# Mutating a nanobody against an ASCH domain-containing protein

The target, an ASCH domain-containing protein from Empedobacter: MTNLFQANPNQYFSLIGKSVNDELFQSFQTEFESDISEQNIPQGKIVLYKEKGISVKIVDEMIVSIKFYLSPNPICKVYEGQNIFDLNRNIDETQVRKSNDYQRIINNDPNRLANDYSRLNCLFSFDSMTGEFLTIEILNKL

The starting nanobody, numbered sequentially like the target: QVQLQESGGGLVQAGGSLRLSCAASGNFFSLNTYGWYRQAPGKEREFVAAITSGGSTKYADSVKGRFTISRDNAKNTVYLQMNSLKPEDTAVYYCASANFDYWGQGTQVTVSS

This is the structural model for those sequences.
């Protein structure tokens, strides 16, 4: 199956907690063989799939999160795959605030560039100054 | 292949000025919000300033009136003009976008008394 993840977006959740050596992640890498860049960060590294608008965070050789880029940006193309749950590229922060399905995540830095909301083990991030929908990040299994 | 690069740091005496630059390469610079963060030894990274695509700005209280963020969309560059520098401004300064977990290498600013 060359489209295991693109045809079944819930499969992305199954990667969380897998080793980089797991067969499921190897299938992901085969499906998303594209222009890749890597960056070290304090917690580990990020692998960016620039043509797909997806990044994978890896800590201690384990996949800890997968991020989907939903707005134009200088590092990668916008994710244009199937919706992740109720991913709606046109939803804005006002709609998220009035929904009972989302919980605002308050962090220690109130001047952070993004406002974060959680739902169903995903983090939804909006530009704190413009309200633009920036990213969805899967943080745990379903 | 991260496309944000900070420069302009250095050693300066208290009361002095520096101008930091953050050069972005790639498409869509003009559509994004960018900011500066700093991290002093033994401290958490803290917000300094941000500027939206429309030019709206925000500053941390500790730098208001002394620092000015600006952008030049033709050069894909964000600037931080730092005036009236104090020893407590000593830190590594990082450029970031709201879309990124990525930071560049940072640029060291050292303010001597």
């Amino acid at each position: 199956m060359t489209n295991l993840f693109q045809a079944n977006p819930n499969q992305y959740f199954s990667l969380i907690g897998k080793s980089v050596n797991d067969e499921l992640f190897q299938s992901f890498q085969t499906e998303f063989e594209s222009d890749i860049s890597e960056q070290n960060i304090p917690q580990g590294k990020i692998v960016l799939y620039k043509e797909k608008g997806i990044s994978v965070k890896i800590v201690d050789e384990m996949i800890v999160s997968i991020k989907f880029y939903l707005s134009p940006n200088p590092i990668c193309k916008v994710y244009e795959g199937q919706n992740i749950f109720d991913l709606n590229r046109n939803i804005d922060e006002t709609q998220v605030r009035k929904s009972n399905d989302y919980q605002r995540i308050i962090n220690n830095d109130p001047n952070r560039l993004a406002n974060d909301y959680s739902r169903l083990n995903c983090l939804f991030s909006f530009d704190s100054m413009t309200g633009e929908f920036l990213t969805i990040e899967i943080l745990n299994k379903l | 292949q991260v496309q944000l690069q900070e420069s302009g740091g250095g050693l300066v005496q208290a009361g002095g000025s520096l101008r930091l630059s953050c050069a972005a390469s790639g498409n869509f610079f003009s559509l994004n919000t960018y900011g500066w963060y700093r991290q002093a030894p033994g401290k958490e990274r803290e917000f300094v300033a941000a500027i939206t695509s429309g030019g709206s700005t925000k500053y941390a209280d500790s730098v208001k009136g002394r620092f000015t963020i600006s952008r030049d969309n033709a050069k894909n560059t964000v600037y931080l003009q730092m005036n009236s520098l104090k020893p407590e401004d000593t830190a590594v300064y990082y450029c970031a976008s709201a879309n990124f977990d990525y930071w560049g290498q940072g640029t060291q600013v050292t303010v001597s008394s």

All structures and binding outcomes here are computed predictions, not measurements.

## Round 1: T52R

The binder's T52, in CDR2, rests against the target's M129 and T130. What would you anticipate for binding with T52R?

A steep predicted decline from the starting design, which remains the running best. The variant cannot be placed reliably on the target. Arginine may be too long and charged to fit beside this uncharged pair.

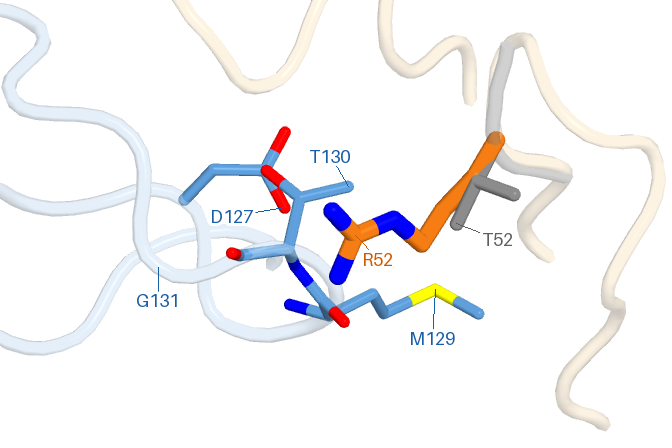
T52R, laid onto the earlier design's pose, near target D127, M129 and T130, with the old side chain gray, the new one orange and target residues blue. Only one of the repeated predictions is pictured each time, with dashes for its possible hydrogen bonds; the text counts only contacts that most of the models share.

## Round 2: A50D, S56Q and K58R

In CDR2, A50 grazes target L113 and M129, S56 brushes M129, and K58 lies against it. Do A50D, S56Q and K58R make a better binder?

No, a far worse one by prediction, and they are dropped. No dependable pose emerges. Aspartate beside two hydrophobic side chains is a plausible culprit, but any of the mutations could be responsible.

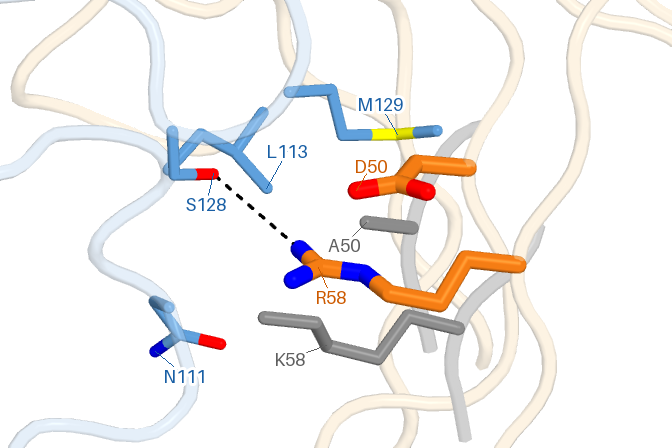
K58R and A50D with target N111, L113, S128 and M129.

## Round 3: Y102F

Y102, in CDR3, sits against target Q39 and I46. Is Y102F harmful or helpful to the complex?

Helpful in the model, and it becomes the running best. F102 keeps those partners and adds L48 and I75, while binder Q3 meets I75 and A50 settles against L113. Without the hydroxyl, the ring may nestle more easily among hydrophobic neighbours.

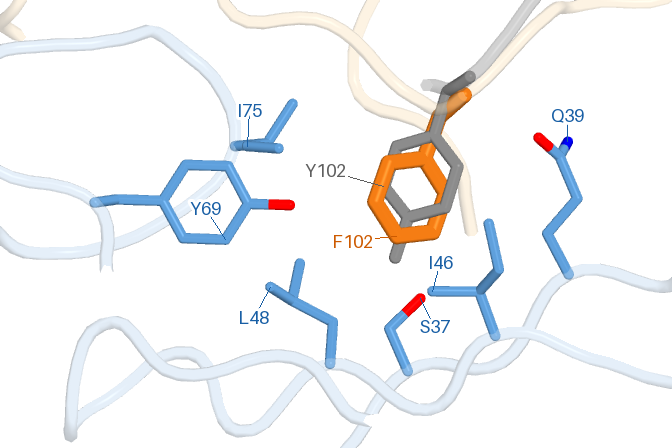
Y102F with target Q39, I46, L48 and I75.

## Round 4: F28M, Y34I and K58F

In CDR1, F28 now only grazes target N73, and Y34 leans on P74; CDR2's K58 contacts M129. Would you expect F28M, Y34I and K58F to loosen the binder's hold?

Yes, the predicted hold loosens, so the running best stands. M28 reaches P74 and F58 stays on M129, but I34 has no steady partner. Losing tyrosine's ring against proline may be the cost, though that change is not isolated.

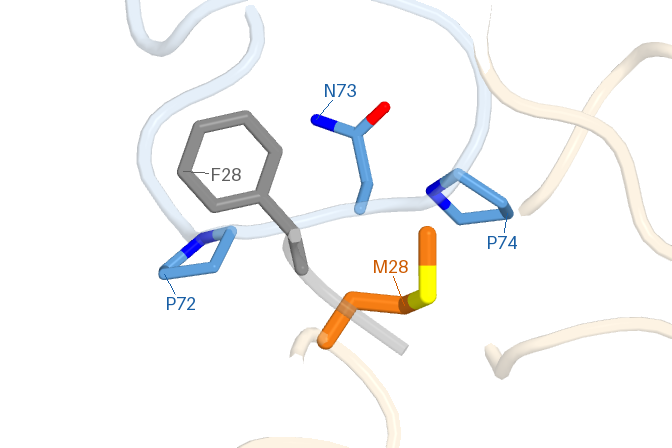
F28M with target P72, N73 and P74.

## Round 5: D101W

D101, in CDR3, forms a salt bridge with target K67 and a hydrogen bond with Y69. If the binder carried D101W, would binding get stronger?

No, it is predicted to weaken, and D101 stays. Tryptophan merely skims T135, and binder W103 loses its backbone hydrogen bond to Q39. A large neutral ring apparently cannot replace a carboxylate paired with lysine.

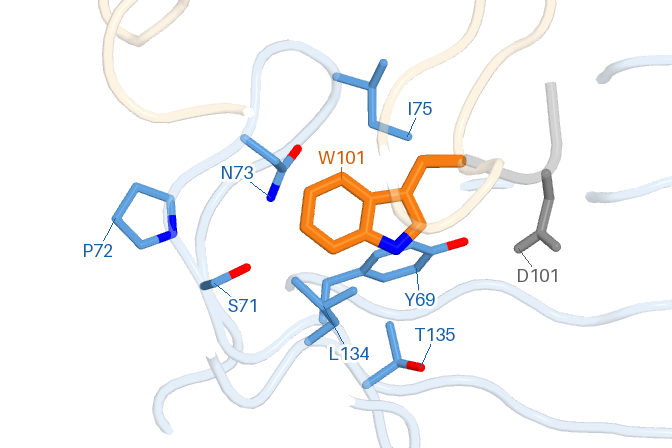
D101W with target Y69, N73, L134 and T135.

## Round 6: N32T, T52S and N99Q

CDR1's N32 brushes target P72 and N73, T52 contacts M129 and T130, and CDR3's N99 rests on L134. What is your verdict on N32T, T52S and N99Q: tighter, looser or the same?

Tighter, as modelled, and all three enter the running best. T32 remains peripheral and S52 keeps M129. Q99 adds contacts with Y69 and N73 and a hydrogen bond to S71, while binder S30 engages P72 and N73, and K58 leaves M129. Glutamine's extra methylene may bring its amide within reach of the target loop, but no mutation can be credited alone.

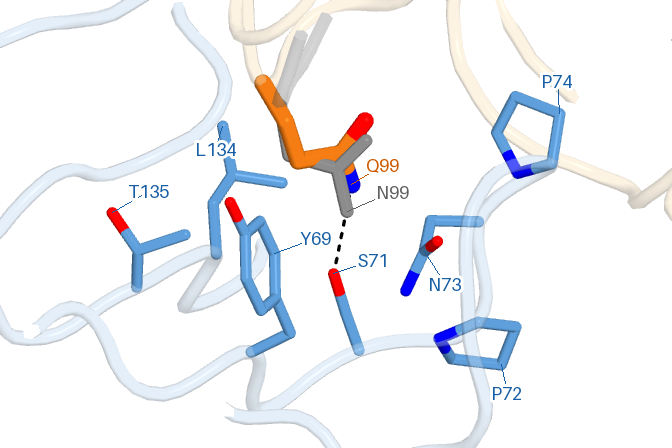
N99Q with target Y69, S71, N73 and L134.

## Round 7: F28L, A98K and Q99T

F28 now lies across target P74, I75 and C76. In CDR3, A98 lightly touches L113, A114, D127 and L134, and Q99 engages Y69, S71, N73 and L134. What would you anticipate from F28L, A98K and Q99T?

A large predicted decline, leaving the running best unchanged. K98 contacts L113 and hydrogen-bonds to its backbone, but L28 only skims N73, T99 keeps just L134, and binder S30 loses its contacts. Together, the mutations seem to strip away much of the grip on the S71–C76 loop.

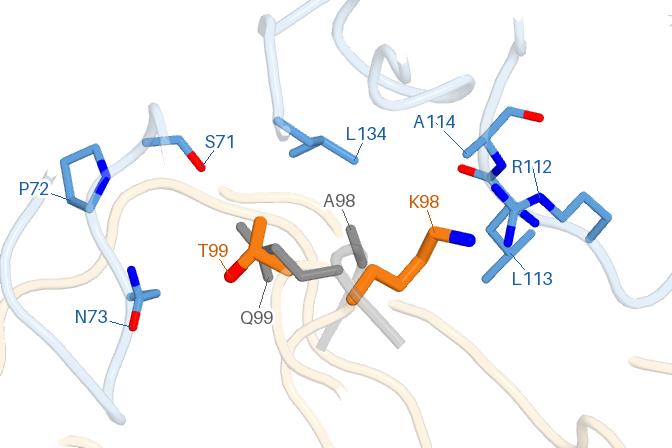
Q99T and A98K with target S71, N73, L113 and L134.

## Round 8: G35E

G35, in CDR1, makes only glancing contact with target L113. Does G35E make a better binder?

No, the prediction is far worse, and glycine stays. The model finds no trustworthy arrangement for the complex. Glutamate may force bulk and charge into a tight space beside leucine.

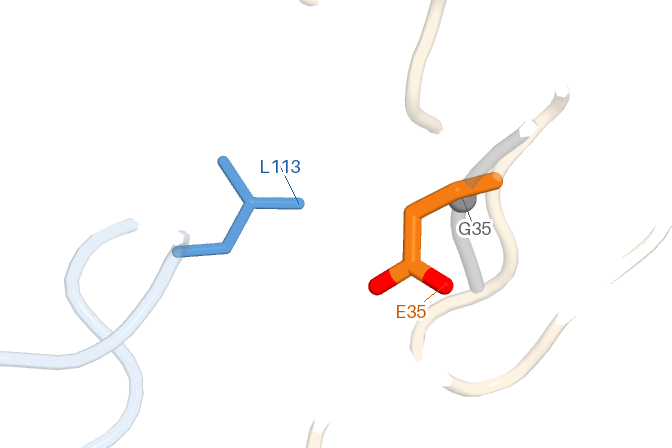
G35E with target L113.

## Round 9: F102Y

F102 touches target Q39, I46, L48 and I75. Is restoring tyrosine with F102Y harmful or helpful?

Helpful by prediction, giving a new running best. Y102 contacts only Q39 and I46, but binder K58 regains M129, and Q99 adds T135 and a backbone hydrogen bond to K67. The opposite swap helped in round 3, so the preference probably depends on the mutations made since. The ring's own contacts do not explain the gain.

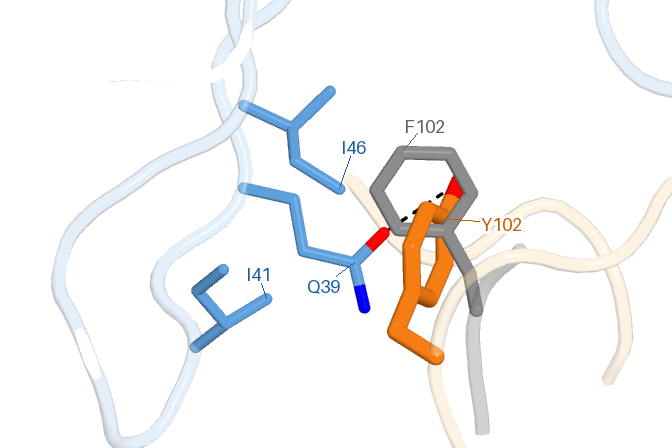
F102Y, with the old binder laid onto the new pose, near target Q39, I41 and I46.

## Round 10: F28I, I51D and Y102H

F28 covers target P74, I75 and C76, CDR2's I51 grazes M129, and Y102 meets Q39 and I46. Would you expect F28I, I51D and Y102H to loosen the hold?

Yes, the modelled hold loosens greatly, and none is kept. H102 retains both partners and hydrogen-bonds to Q39, but I28 only brushes N73 and P74. D51 still grazes M129. Position 51 usually points into a nanobody's core, so a charge there may disturb the fold, although the causes cannot be separated.

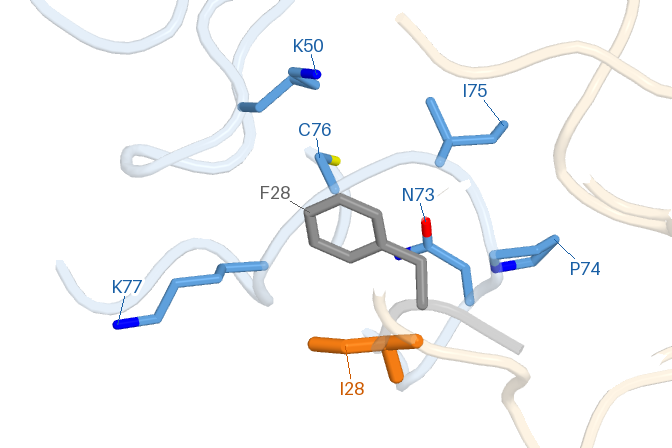
F28I with target N73, P74, I75 and C76.

## Round 11: T33R, T57S and Y102H

CDR1's T33 hydrogen-bonds to target D127 and touches M129, CDR2's T57 skims M129, and Y102 contacts Q39 and I46. With T33R, T57S and Y102H, would binding get stronger?

No, predicted binding weakens sharply, so the running best holds. The binder has no reliable placement. Arginine could in principle pair with D127, but may be too long for a spot that threonine already reaches; the other mutations could also contribute.

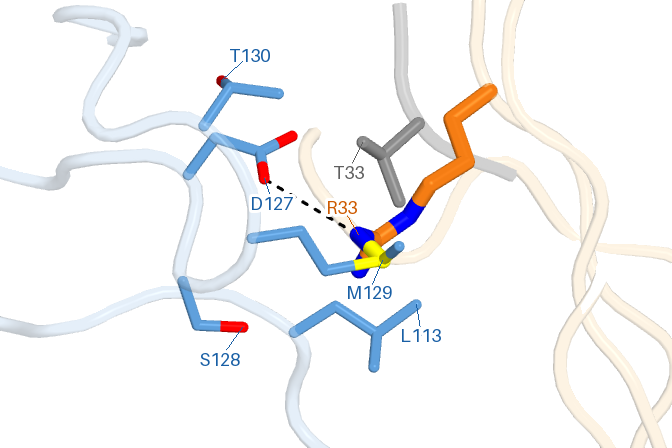
T33R with target L113, D127, M129 and T130.

## Round 12: F28G

F28 spreads its ring over target P74, I75 and C76. Is binding with F28G tighter, looser or the same?

Looser in the model, and F28 stays. G28 only brushes P72 and N73, while binder L31 and T32 pick up P72. These new contacts apparently fail to offset having no side chain at 28, and glycine may also make CDR1 floppier.

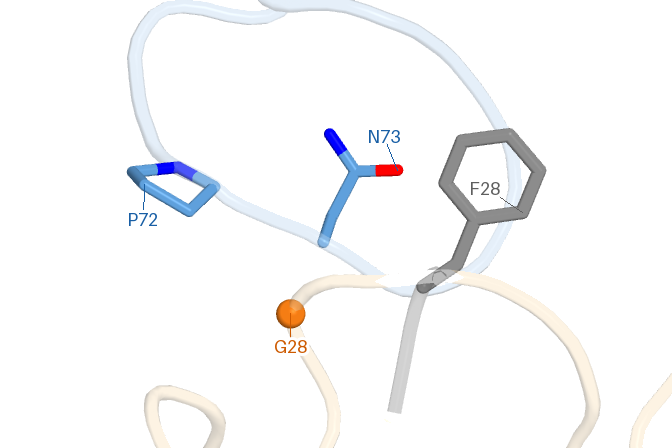
F28G, with the old binder laid onto the new pose, near target P72 and N73.

## Round 13: Y34D

Y34 rests against target P74. What outcome would you anticipate for Y34D?

A severe predicted decline, so tyrosine is retained. D34 only grazes L113, and binder S97 and A98 lose P74 and L134, respectively. Isoleucine also lost P74 in round 4, suggesting that a broad aromatic ring suits this proline better than shorter side chains do.

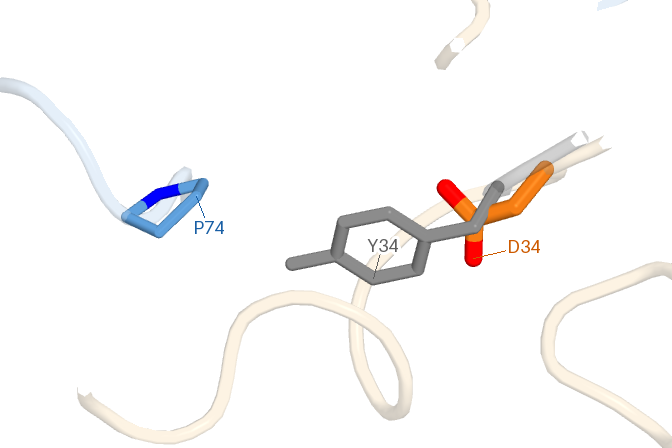
Y34D with target P74.

## Round 14: T33R, D101E and Y102A

T33 hydrogen-bonds to target D127, D101 pairs with K67 near the like-charged E137, and Y102 lies against Q39 and I46. Do T33R, D101E and Y102A make a better binder?

No, they are predicted to make a far worse one and are discarded. No credible pose is found. Both variants carrying R33 share this result, which casts suspicion on it, but removing the ring at 102 or lengthening the acid at 101 may also matter.

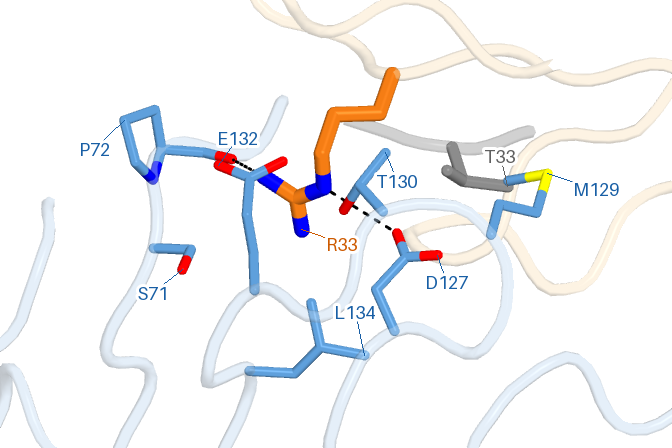
T33R with target D127, M129, T130 and L134.

## Round 15: F28T

F28 still contacts target P74, I75 and C76. Is F28T harmful or helpful?

Neither; the prediction is roughly neutral, and the running best keeps F28. T28 touches P72 and hydrogen-bonds to the backbone of N73, though binder Q99 loses its bond to K67 and Y102 leaves I46. Threonine seems to compensate for the ring with a polar contact that glycine has no side chain to make.

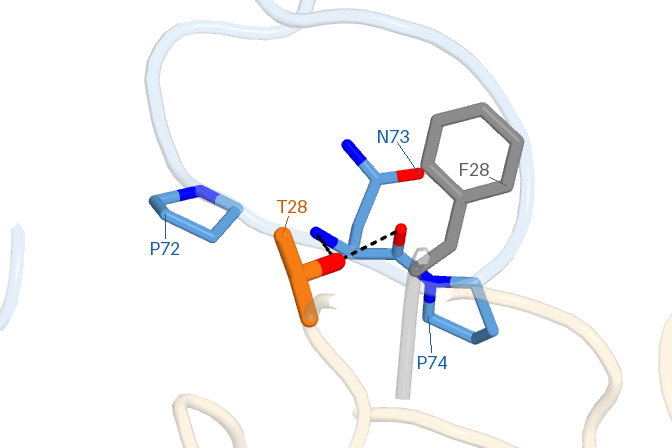
F28T, with the old binder laid onto the new pose, near target P72, N73 and P74.

## What the target wants

The best design overall comes from round 9: QVQLQESGGGLVQAGGSLRLSCAASGNFFSLTTYGWYRQAPGKEREFVAAISSGGSTKYADSVKGRFTISRDNAKNTVYLQMNSLKPEDTAVYYCASAQFDYWGQGTQVTVSS

It carries N32T, T52S and N99Q, with tyrosine back at 102. Its predicted binding is far better than the starting design's, and its modelled interface is moderately confident.

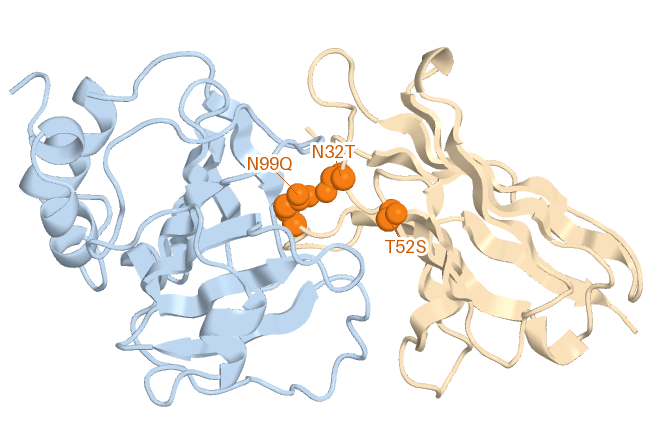
The final complex, with the target pale blue, the binder pale orange and side chains that differ from the start as orange spheres.

The predictions favor a binder that holds the target's S71–C76 loop from several sides. Glutamine at 99 reaches both this loop and the neighbouring strands, tyrosine at 34 covers P74, and position 28 does comparably well with phenylalanine or threonine. Along the strands, they favor aspartate at 101 opposite K67 and an aromatic ring at 102 against Q39 and I46, with tyrosine or phenylalanine preferred according to context.

Near the target's L113, D127 and M129, the favored residues are small and uncharged: threonine at 33, glycine at 35 and serine or threonine at 52. The predictions argue against arginine at 52, acids at 34 or 35, glycine at 28 and tryptophan at 101. Charges at 33, 50, 51 and 98 are also suspect, though each appears only alongside other mutations.